# Designing a minibinder for antibiotic biosynthesis monooxygenase from Pseudomonadota

Target sequence: MISRRTLIGWLALAPLLASAEENQQQAPKSDTAEQMYGLIGQLVAAPGKRDELASILINGIAGMPGCLSYIVSNDLQDDNALWVTEVWQSKAQHGASLSLDSVRQAIAKGRPLIAGFGQRVETLPLGGQGV

Starting binder: QLTFKEAGKKYGKPIKKFAKIFKKKSAEEIAEELIKFVKENEVSPNIRQYLFMNLFEEAGIKDEKLVEKFLKVAELVEEEMRKQ

This is the structural model for those sequences.
Amino acid sequence: MISRRTLIGWLALAPLLASAEENQQQAPKSDTAEQMYGLIGQLVAAPGKRDELASILINGIAGMPGCLSYIVSNDLQDDNALWVTEVWQSKAQHGASLSLDSVRQAIAKGRPLIAGFGQRVETLPLGGQGV
Amino acid sequence: QLTFKEAGKKYGKPIKKFAKIFKKKSAEEIAEELIKFVKENEVSPNIRQYLFMNLFEEAGIKDEKLVEKFLKVAELVEEEMRKQ
Repeated sequence: MISRRTLIGWLALAPLLASAEENQQQAPKSDTAEQMYGLIGQLVAAPGKRDELASILINGIAGMPGCLSYIVSNDLQDDNALWVTEVWQSKAQHGASLSLDSVRQAIAKGRPLIAGFGQRVETLPLGGQGV
Repeated sequence: QLTFKEAGKKYGKPIKKFAKIFKKKSAEEIAEELIKFVKENEVSPNIRQYLFMNLFEEAGIKDEKLVEKFLKVAELVEEEMRKQ
């Protein structure tokens, strides 16, 4: 029997779900090549708040060190939902983003606008146009 | 199932309590208490993630060491809850 875990979380602010073991293992291991780290997930905004939440995410989380792509998209079937697709140089840099003032301010502004979290998928990006 | 708004009201005082002790206790001590809270209140996984977000804000976590501690707390809680 194979056990499978459902990933649940807030992907636009997903540093909270990053493994603390990964952060501790970022203590110097000079021989380990870092792999890219990807996240795909859904945020559900409170009614009438999707555009404001999207604006906070797009404008407030810009210029993060190690972030290669950060795309916020409206869900075409759920007027309250957003999808966020992230690609990072490493999982450690994704976790470290919580130390950025811009990220903390985006979390503070965005948190009251979030009514739920949808699916969250961690990925291993293999490359592609734009990354 | 509680909405995030209902959870914020119901668990606001407990989260402020965890925020007050956050800088005083170890990640392991905080996680142990938070695990007990999550189990006793049967907090769903989605609500648990919302409460982590609330704790991050309430504890005023701003520097790299506190972020690492916060992430360790979250990891310890999630590891234990996966055993359930």

All structures and outcomes here come from computation, and none from experiment.

## Helix 4 and the edges of the interface

What does Val67Met do to the starting binder?

Prediction: It falls far behind, so the starting design remains the reference, the best so far. Val67, in helix 4, rests against the target's Leu98 and Ser99, while the mutant cannot be placed reliably. Methionine may be too long for this spot.

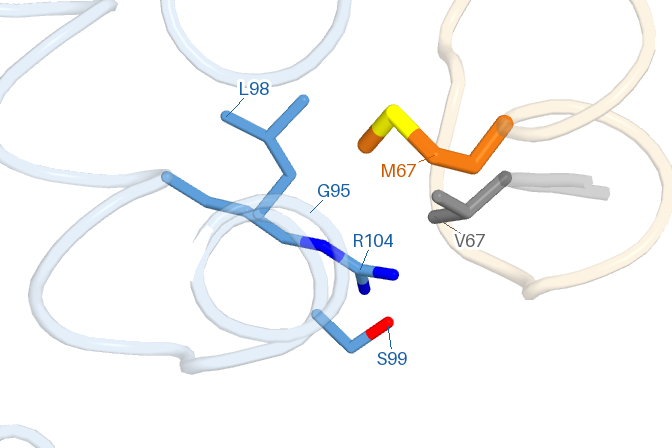
Val67Met near the target's Leu98 and Ser99, with the old side chain gray, the new one orange and target residues blue. Here and below, any dashes link polar atoms that lie close in one sampled model; a bond that most other predictions lack is treated as absent in the text.

How does Phe4Asn + Leu71Trp fare?

Prediction: The pair trails by a wide margin, with no dependable binding arrangement. Phe4, in helix 1, covers the target's Ile114 through Phe117, and Leu71 meets its Gly95 and Leu98. Losing the nonpolar ring or adding tryptophan's bulk could each be responsible.

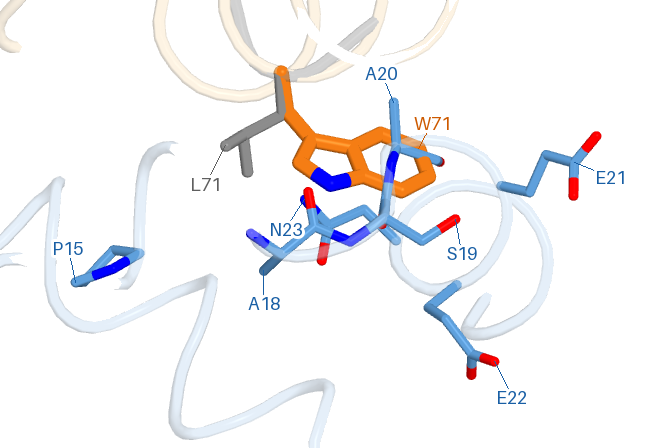
Leu71Trp, overlaid on the earlier pose, near the target's Ala18 to Asn23.

What happens with Asn46Asp in helix 3?

Prediction: It comes out ahead and becomes the reference. Asn46 lies against the target's Phe117 and hydrogen-bonds to its backbone, whereas aspartate only grazes Phe117 and Ile8. These weaker contacts do not explain the gain.

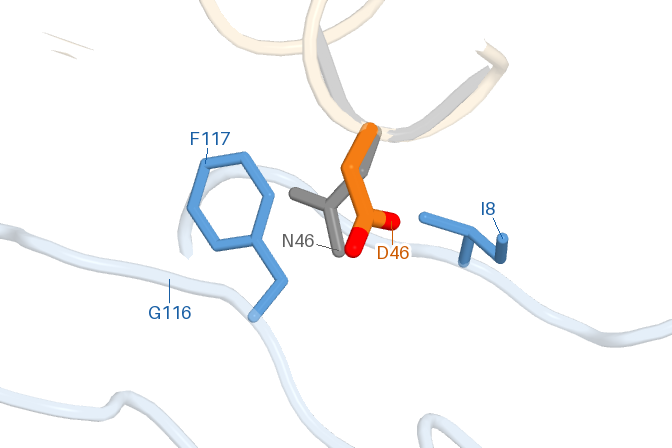
Asn46Asp with the target's Ile8, Gly116 and Phe117.

What comes of Ile61Gly + Glu64Lys?

Prediction: This step lands behind. In the loop, Gly61 forms a backbone hydrogen bond to the target's Arg104, which isoleucine only brushed. Position 64 still just reaches the target's Ser99. However, the binder's Lys62, Val67 and Leu71 all lose some packing, perhaps because glycine loosens the loop, though neither mutation is tested alone.

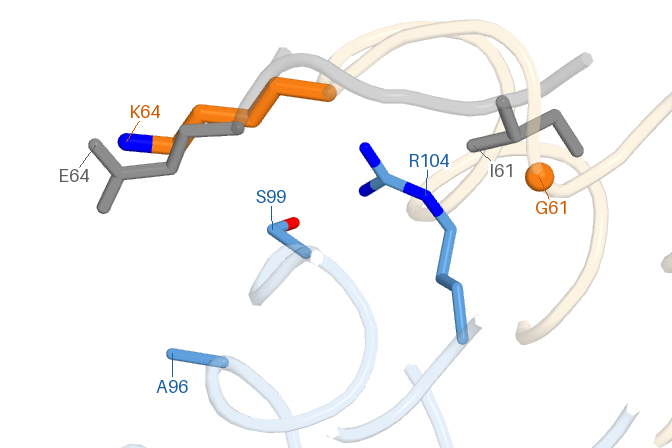
Ile61Gly + Glu64Lys with the target's Ala96, Ser99 and Arg104.

## Helix 3 and the target's Arg111

Where does Met53Leu + Phe56Tyr leave the design?

Prediction: Ahead of the reference, and both mutations are kept. Leu53 retains the target's Trp10 and Arg111 but lets go of Leu11, Ile114 and Phe117. Tyr56 preserves the ring's packing on the target's Leu98, Arg104 and Ile107 and adds a hydrogen bond to the Leu98 backbone. The binder's Tyr50 also gains one to the backbone of Arg111. These bonds may help, but the credit belongs to the pair.

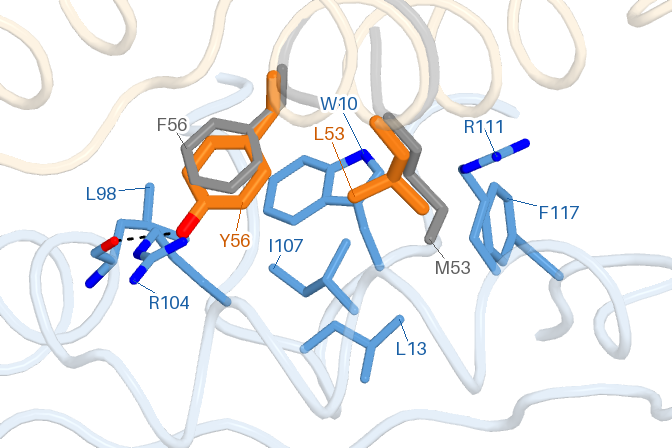
Met53Leu + Phe56Tyr among target residues including Trp10, Leu98, Ile107 and Arg111.

What is the effect of Asn54Ala?

Prediction: The design drops far behind. Alanine still touches the target's Arg111 but cannot hydrogen-bond to it as asparagine does. The binder's Gln49 also loses its bond to the target's Trp10, and Leu71 parts from Gly95. A methyl group may leave too much of the arginine uncovered.

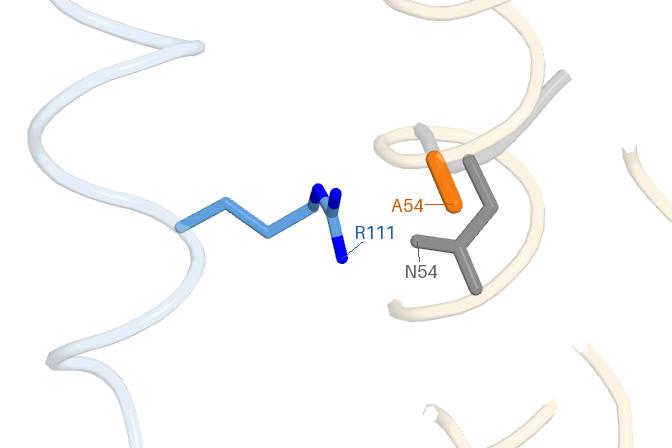
Asn54Ala beside the target's Arg111.

How about Glu57Trp?

Prediction: It comes out behind. Glu57 lies on the target's Ala108 and forms a salt bridge with Arg111. Tryptophan contacts both but has no charge to offer, and the binder's Tyr50 and Asn54 lose packing on Arg111. The large ring probably disturbs the group around this arginine.

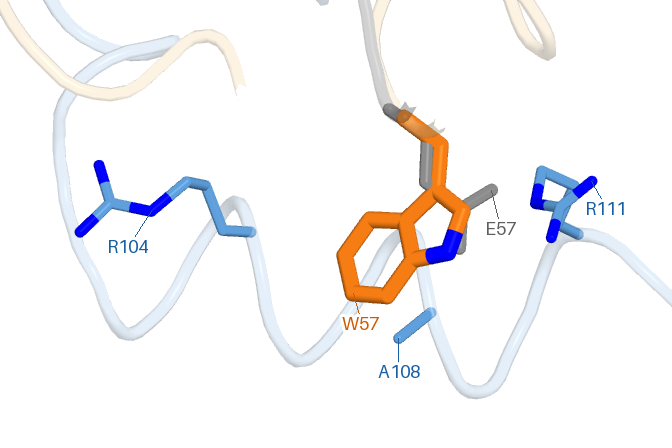
Glu57Trp with the target's Arg104, Ala108 and Arg111.

What does Asn54Met bring?

Prediction: It moves ahead and is carried forward. Methionine packs against the target's Arg111 without asparagine's hydrogen bond, and the binder's Glu57 gains packing on Ile107 and Arg111. The binder's Gln49 and Leu53 lose contacts with Trp10, and Tyr50 loses its bond to the Arg111 backbone. Since alanine also lacks the hydrogen bond, the likely difference is reach: methionine can lie along the arginine's hydrocarbon stem.

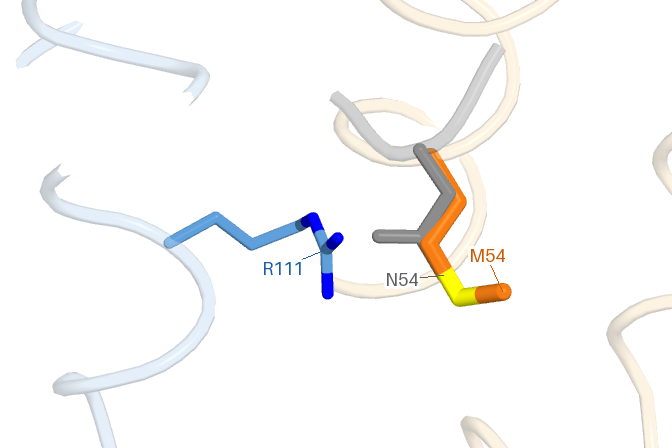
Asn54Met beside the target's Arg111.

## The loop and its flanking helices

What follows from Gly60Val in the loop?

Prediction: The mutant slips behind. Glycine has no lasting target contact, and valine only skims the target's Arg104. The binder's Ala74 picks up Leu16, but Lys62 loses Arg104 and Glu57 loses Ile107. The loop may need a backbone shape that glycine adopts more easily.

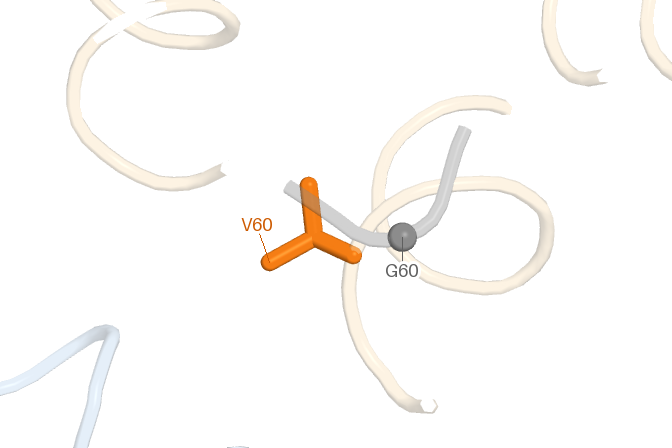
Gly60Val, with no target residue close enough to draw.

How does Tyr56Val compare?

Prediction: It finishes behind the reference. Valine only brushes the target's Ile107, giving up tyrosine's packing and its bond to the Leu98 backbone. The binder shifts, bringing its Asp46 onto Phe117 and Leu53 onto Ile107, while Leu71 leaves Leu98. The site appears to need a large ring.

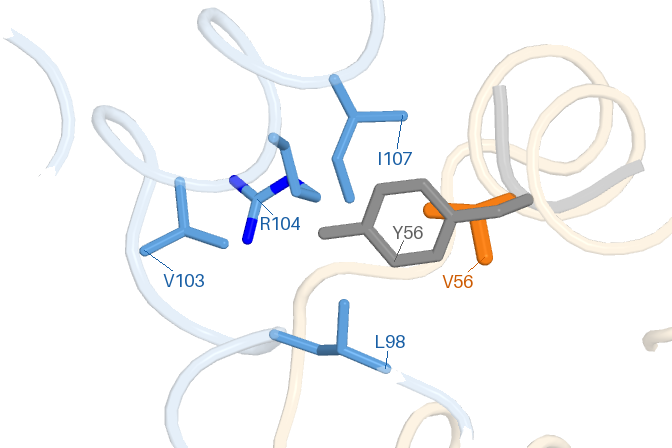
Tyr56Val with the target's Leu98, Val103, Arg104 and Ile107.

What about Glu78Leu, further along helix 4?

Prediction: This mutation ends up behind. Glutamate makes no consistent target contact, and leucine gains only a light touch on the target's Ile8 and Leu11. Meanwhile the binder's Phe70 loses its packing on Leu98, which seems a poor exchange.

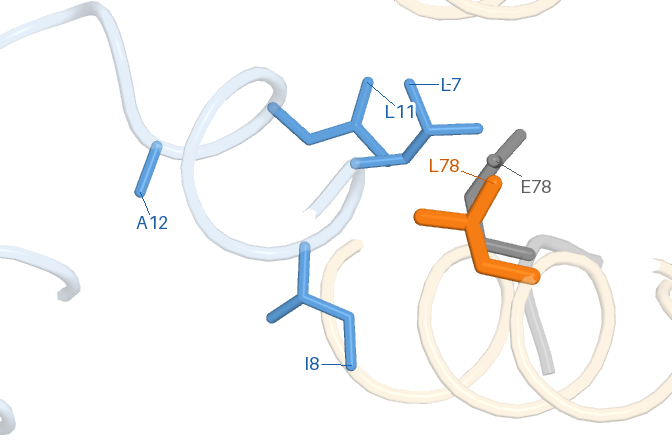
Glu78Leu with the target's Leu7, Ile8, Leu11 and Ala12.

What happens when Lys65Glu reverses a charge in helix 4?

Prediction: It comes out level, and the reference stays. Neither side chain stays in contact with the target, which probably explains the tolerance. A new contact between the binder's Glu75 and the target's Ala20 brings no evident benefit.

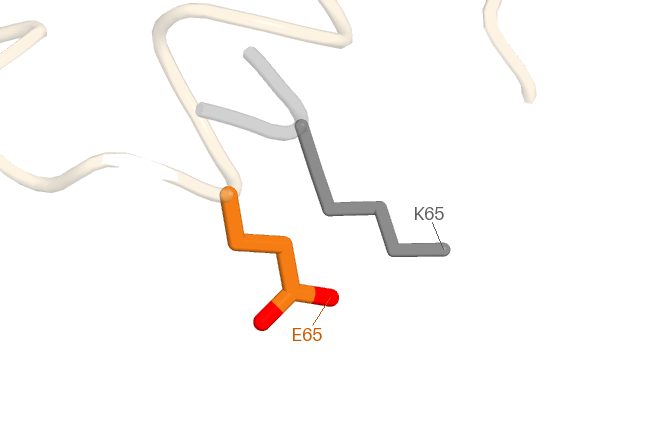
Lys65Glu, with no target residue near enough to show.

How does Glu57Asp + Glu64Lys turn out?

Prediction: The pair roughly ties with the reference and is not kept. The binder shifts, and aspartate gives up packing on the target's Ile107 and Arg111 but retains Ala108 and the Arg111 salt bridge. Lys64 grazes Ser99, as glutamate does. Together with the tryptophan result, this suggests that charge matters more than reach at position 57.

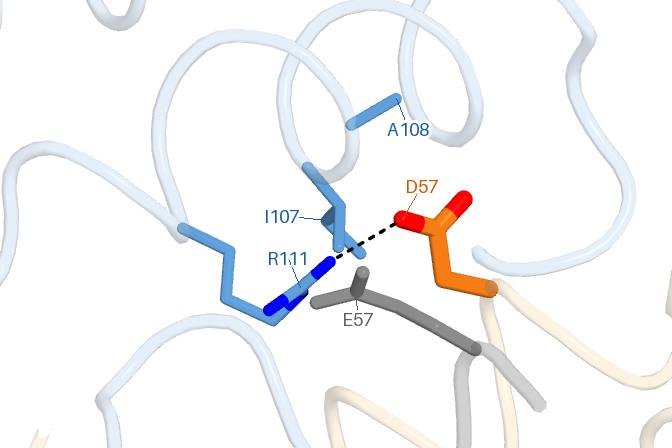
Glu57Asp with the target's Ile107, Ala108 and Arg111.

What does Leu53Ile change?

Prediction: The outcome is about even, so leucine stays. Isoleucine holds the contact with the target's Arg111 and adds Phe117. Either branched nonpolar side chain seems to fit.

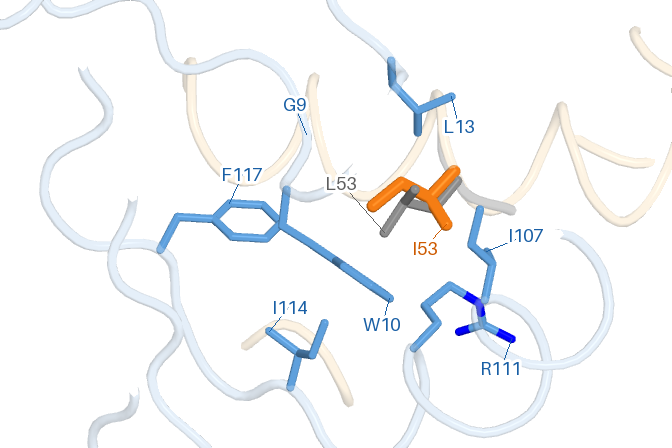
Leu53Ile among target residues including Leu13, Arg111 and Phe117.

And Glu64Asp?

Prediction: It is neither ahead nor behind, and is not adopted. Aspartate turns a faint contact with the target's Ser99 into a hydrogen bond, and the binder's Leu53 gains Leu13. A bond at the edge may be worth little because water competes for it.

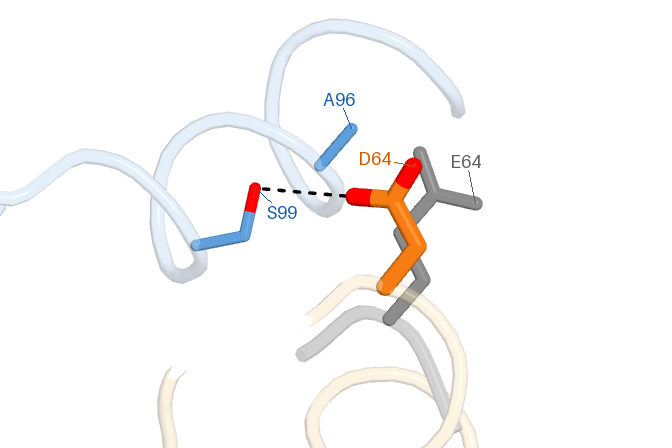
Glu64Asp with the target's Ala96 and Ser99.

## The Arg111 and Leu98 patches

What results from Tyr50Asp + Glu68His?

Prediction: The pair comes out far behind. Tyr50 packs against the target's Arg111 and hydrogen-bonds to it, whereas aspartate offers only a salt bridge. The binder shifts and its Glu57 loses packing on Arg111. Position 68 has no regular target contact either way, so the missing ring is the likelier cause, though it is not isolated.

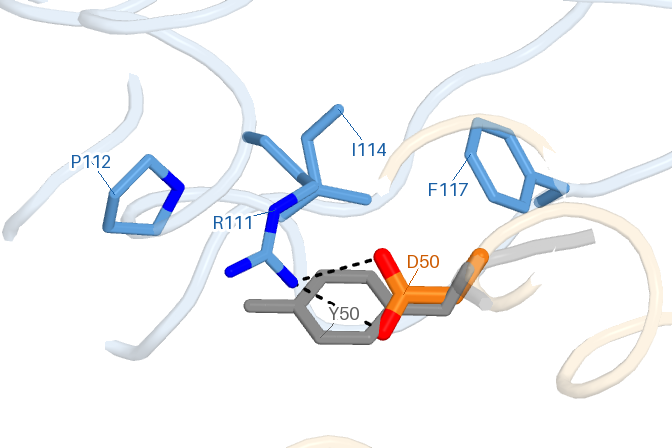
Tyr50Asp with the target's Arg111, Pro112, Ile114 and Phe117.

Where does Asp46Met + Leu53Glu land?

Prediction: A long way behind, without a trustworthy placement on the target. In the reference, Asp46 skims the target's Phe117 and Leu53 lies against Arg111. Burying a charge at the otherwise nonpolar position 53 may be costly, but Met46 could also contribute.

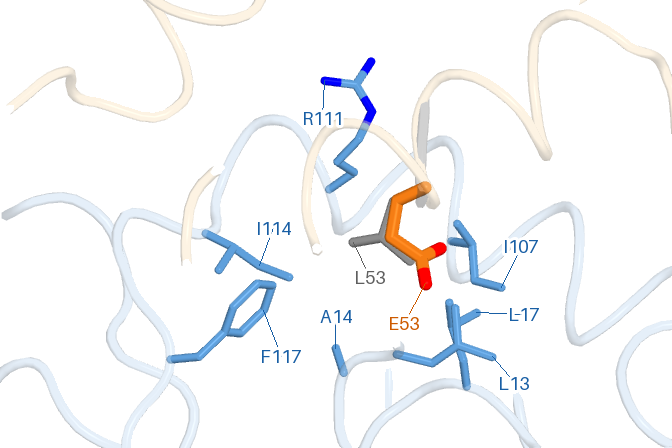
Leu53Glu, overlaid on the earlier pose, near the target's Leu13, Ile107, Arg111 and Phe117.

What does Val67Leu do?

Prediction: It falls behind. Like valine, leucine meets the target's Leu98 and Ser99, but the binder's Phe70 and Leu71 come off Leu98. Its Glu57 also loses Ile107, while Leu53 gains Phe117. As with methionine, extra length may push helix 4 away.

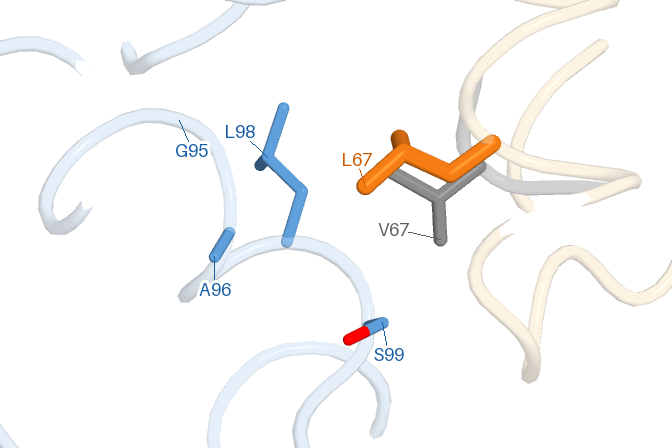
Val67Leu with the target's Gly95, Ala96, Leu98 and Ser99.

## The interface as a whole

The best design carries Asn46Asp + Met53Leu + Asn54Met + Phe56Tyr. It comes out far ahead of the start in the prediction, with a confidently modelled interface.

Final binder: QLTFKEAGKKYGKPIKKFAKIFKKKSAEEIAEELIKFVKENEVSPDIRQYLFLMLYEEAGIKDEKLVEKFLKVAELVEEEMRKQ

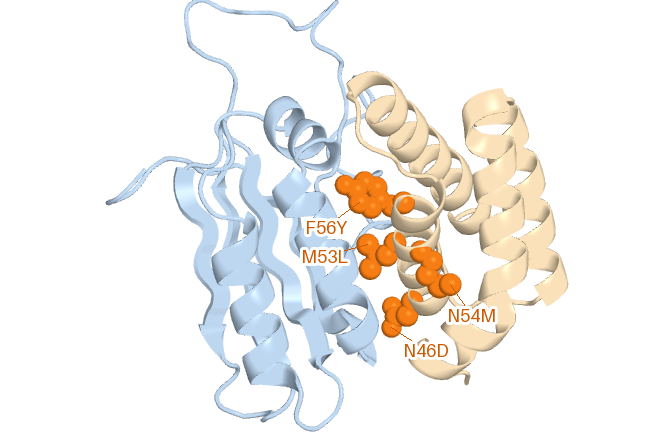
The final complex, with the target pale blue, the binder pale orange and side chains that differ from the start as orange spheres.

Around the target's Arg111, the predictions favor nonpolar cover together with an acidic partner. The binder supplies this through Tyr50, leucine or isoleucine at 53, a long Met54 and an acid at 57.

At the target's Leu98, Arg104 and Ile107, they favor a large ring at binder position 56, where tyrosine also bonds to the target backbone. The binder's compact Val67, with Phe70 and Leu71, surrounds Leu98, and its Lys62 rests on Arg104. Its Phe4 covers the target's Ile114 through Phe117, and aspartate is preferred to asparagine at binder position 46.

The predictions argue against lengthening binder residue 67, shrinking 54 or 56, and placing tryptophan at 57 or valine at 60. Combined mutations also cast doubt on a charge at 53 and on removing the rings at 4 and 50. Positions 64 and 65 appear tolerant, and extra contacts at the edge offer little, especially when they cost packing on the target's Leu98.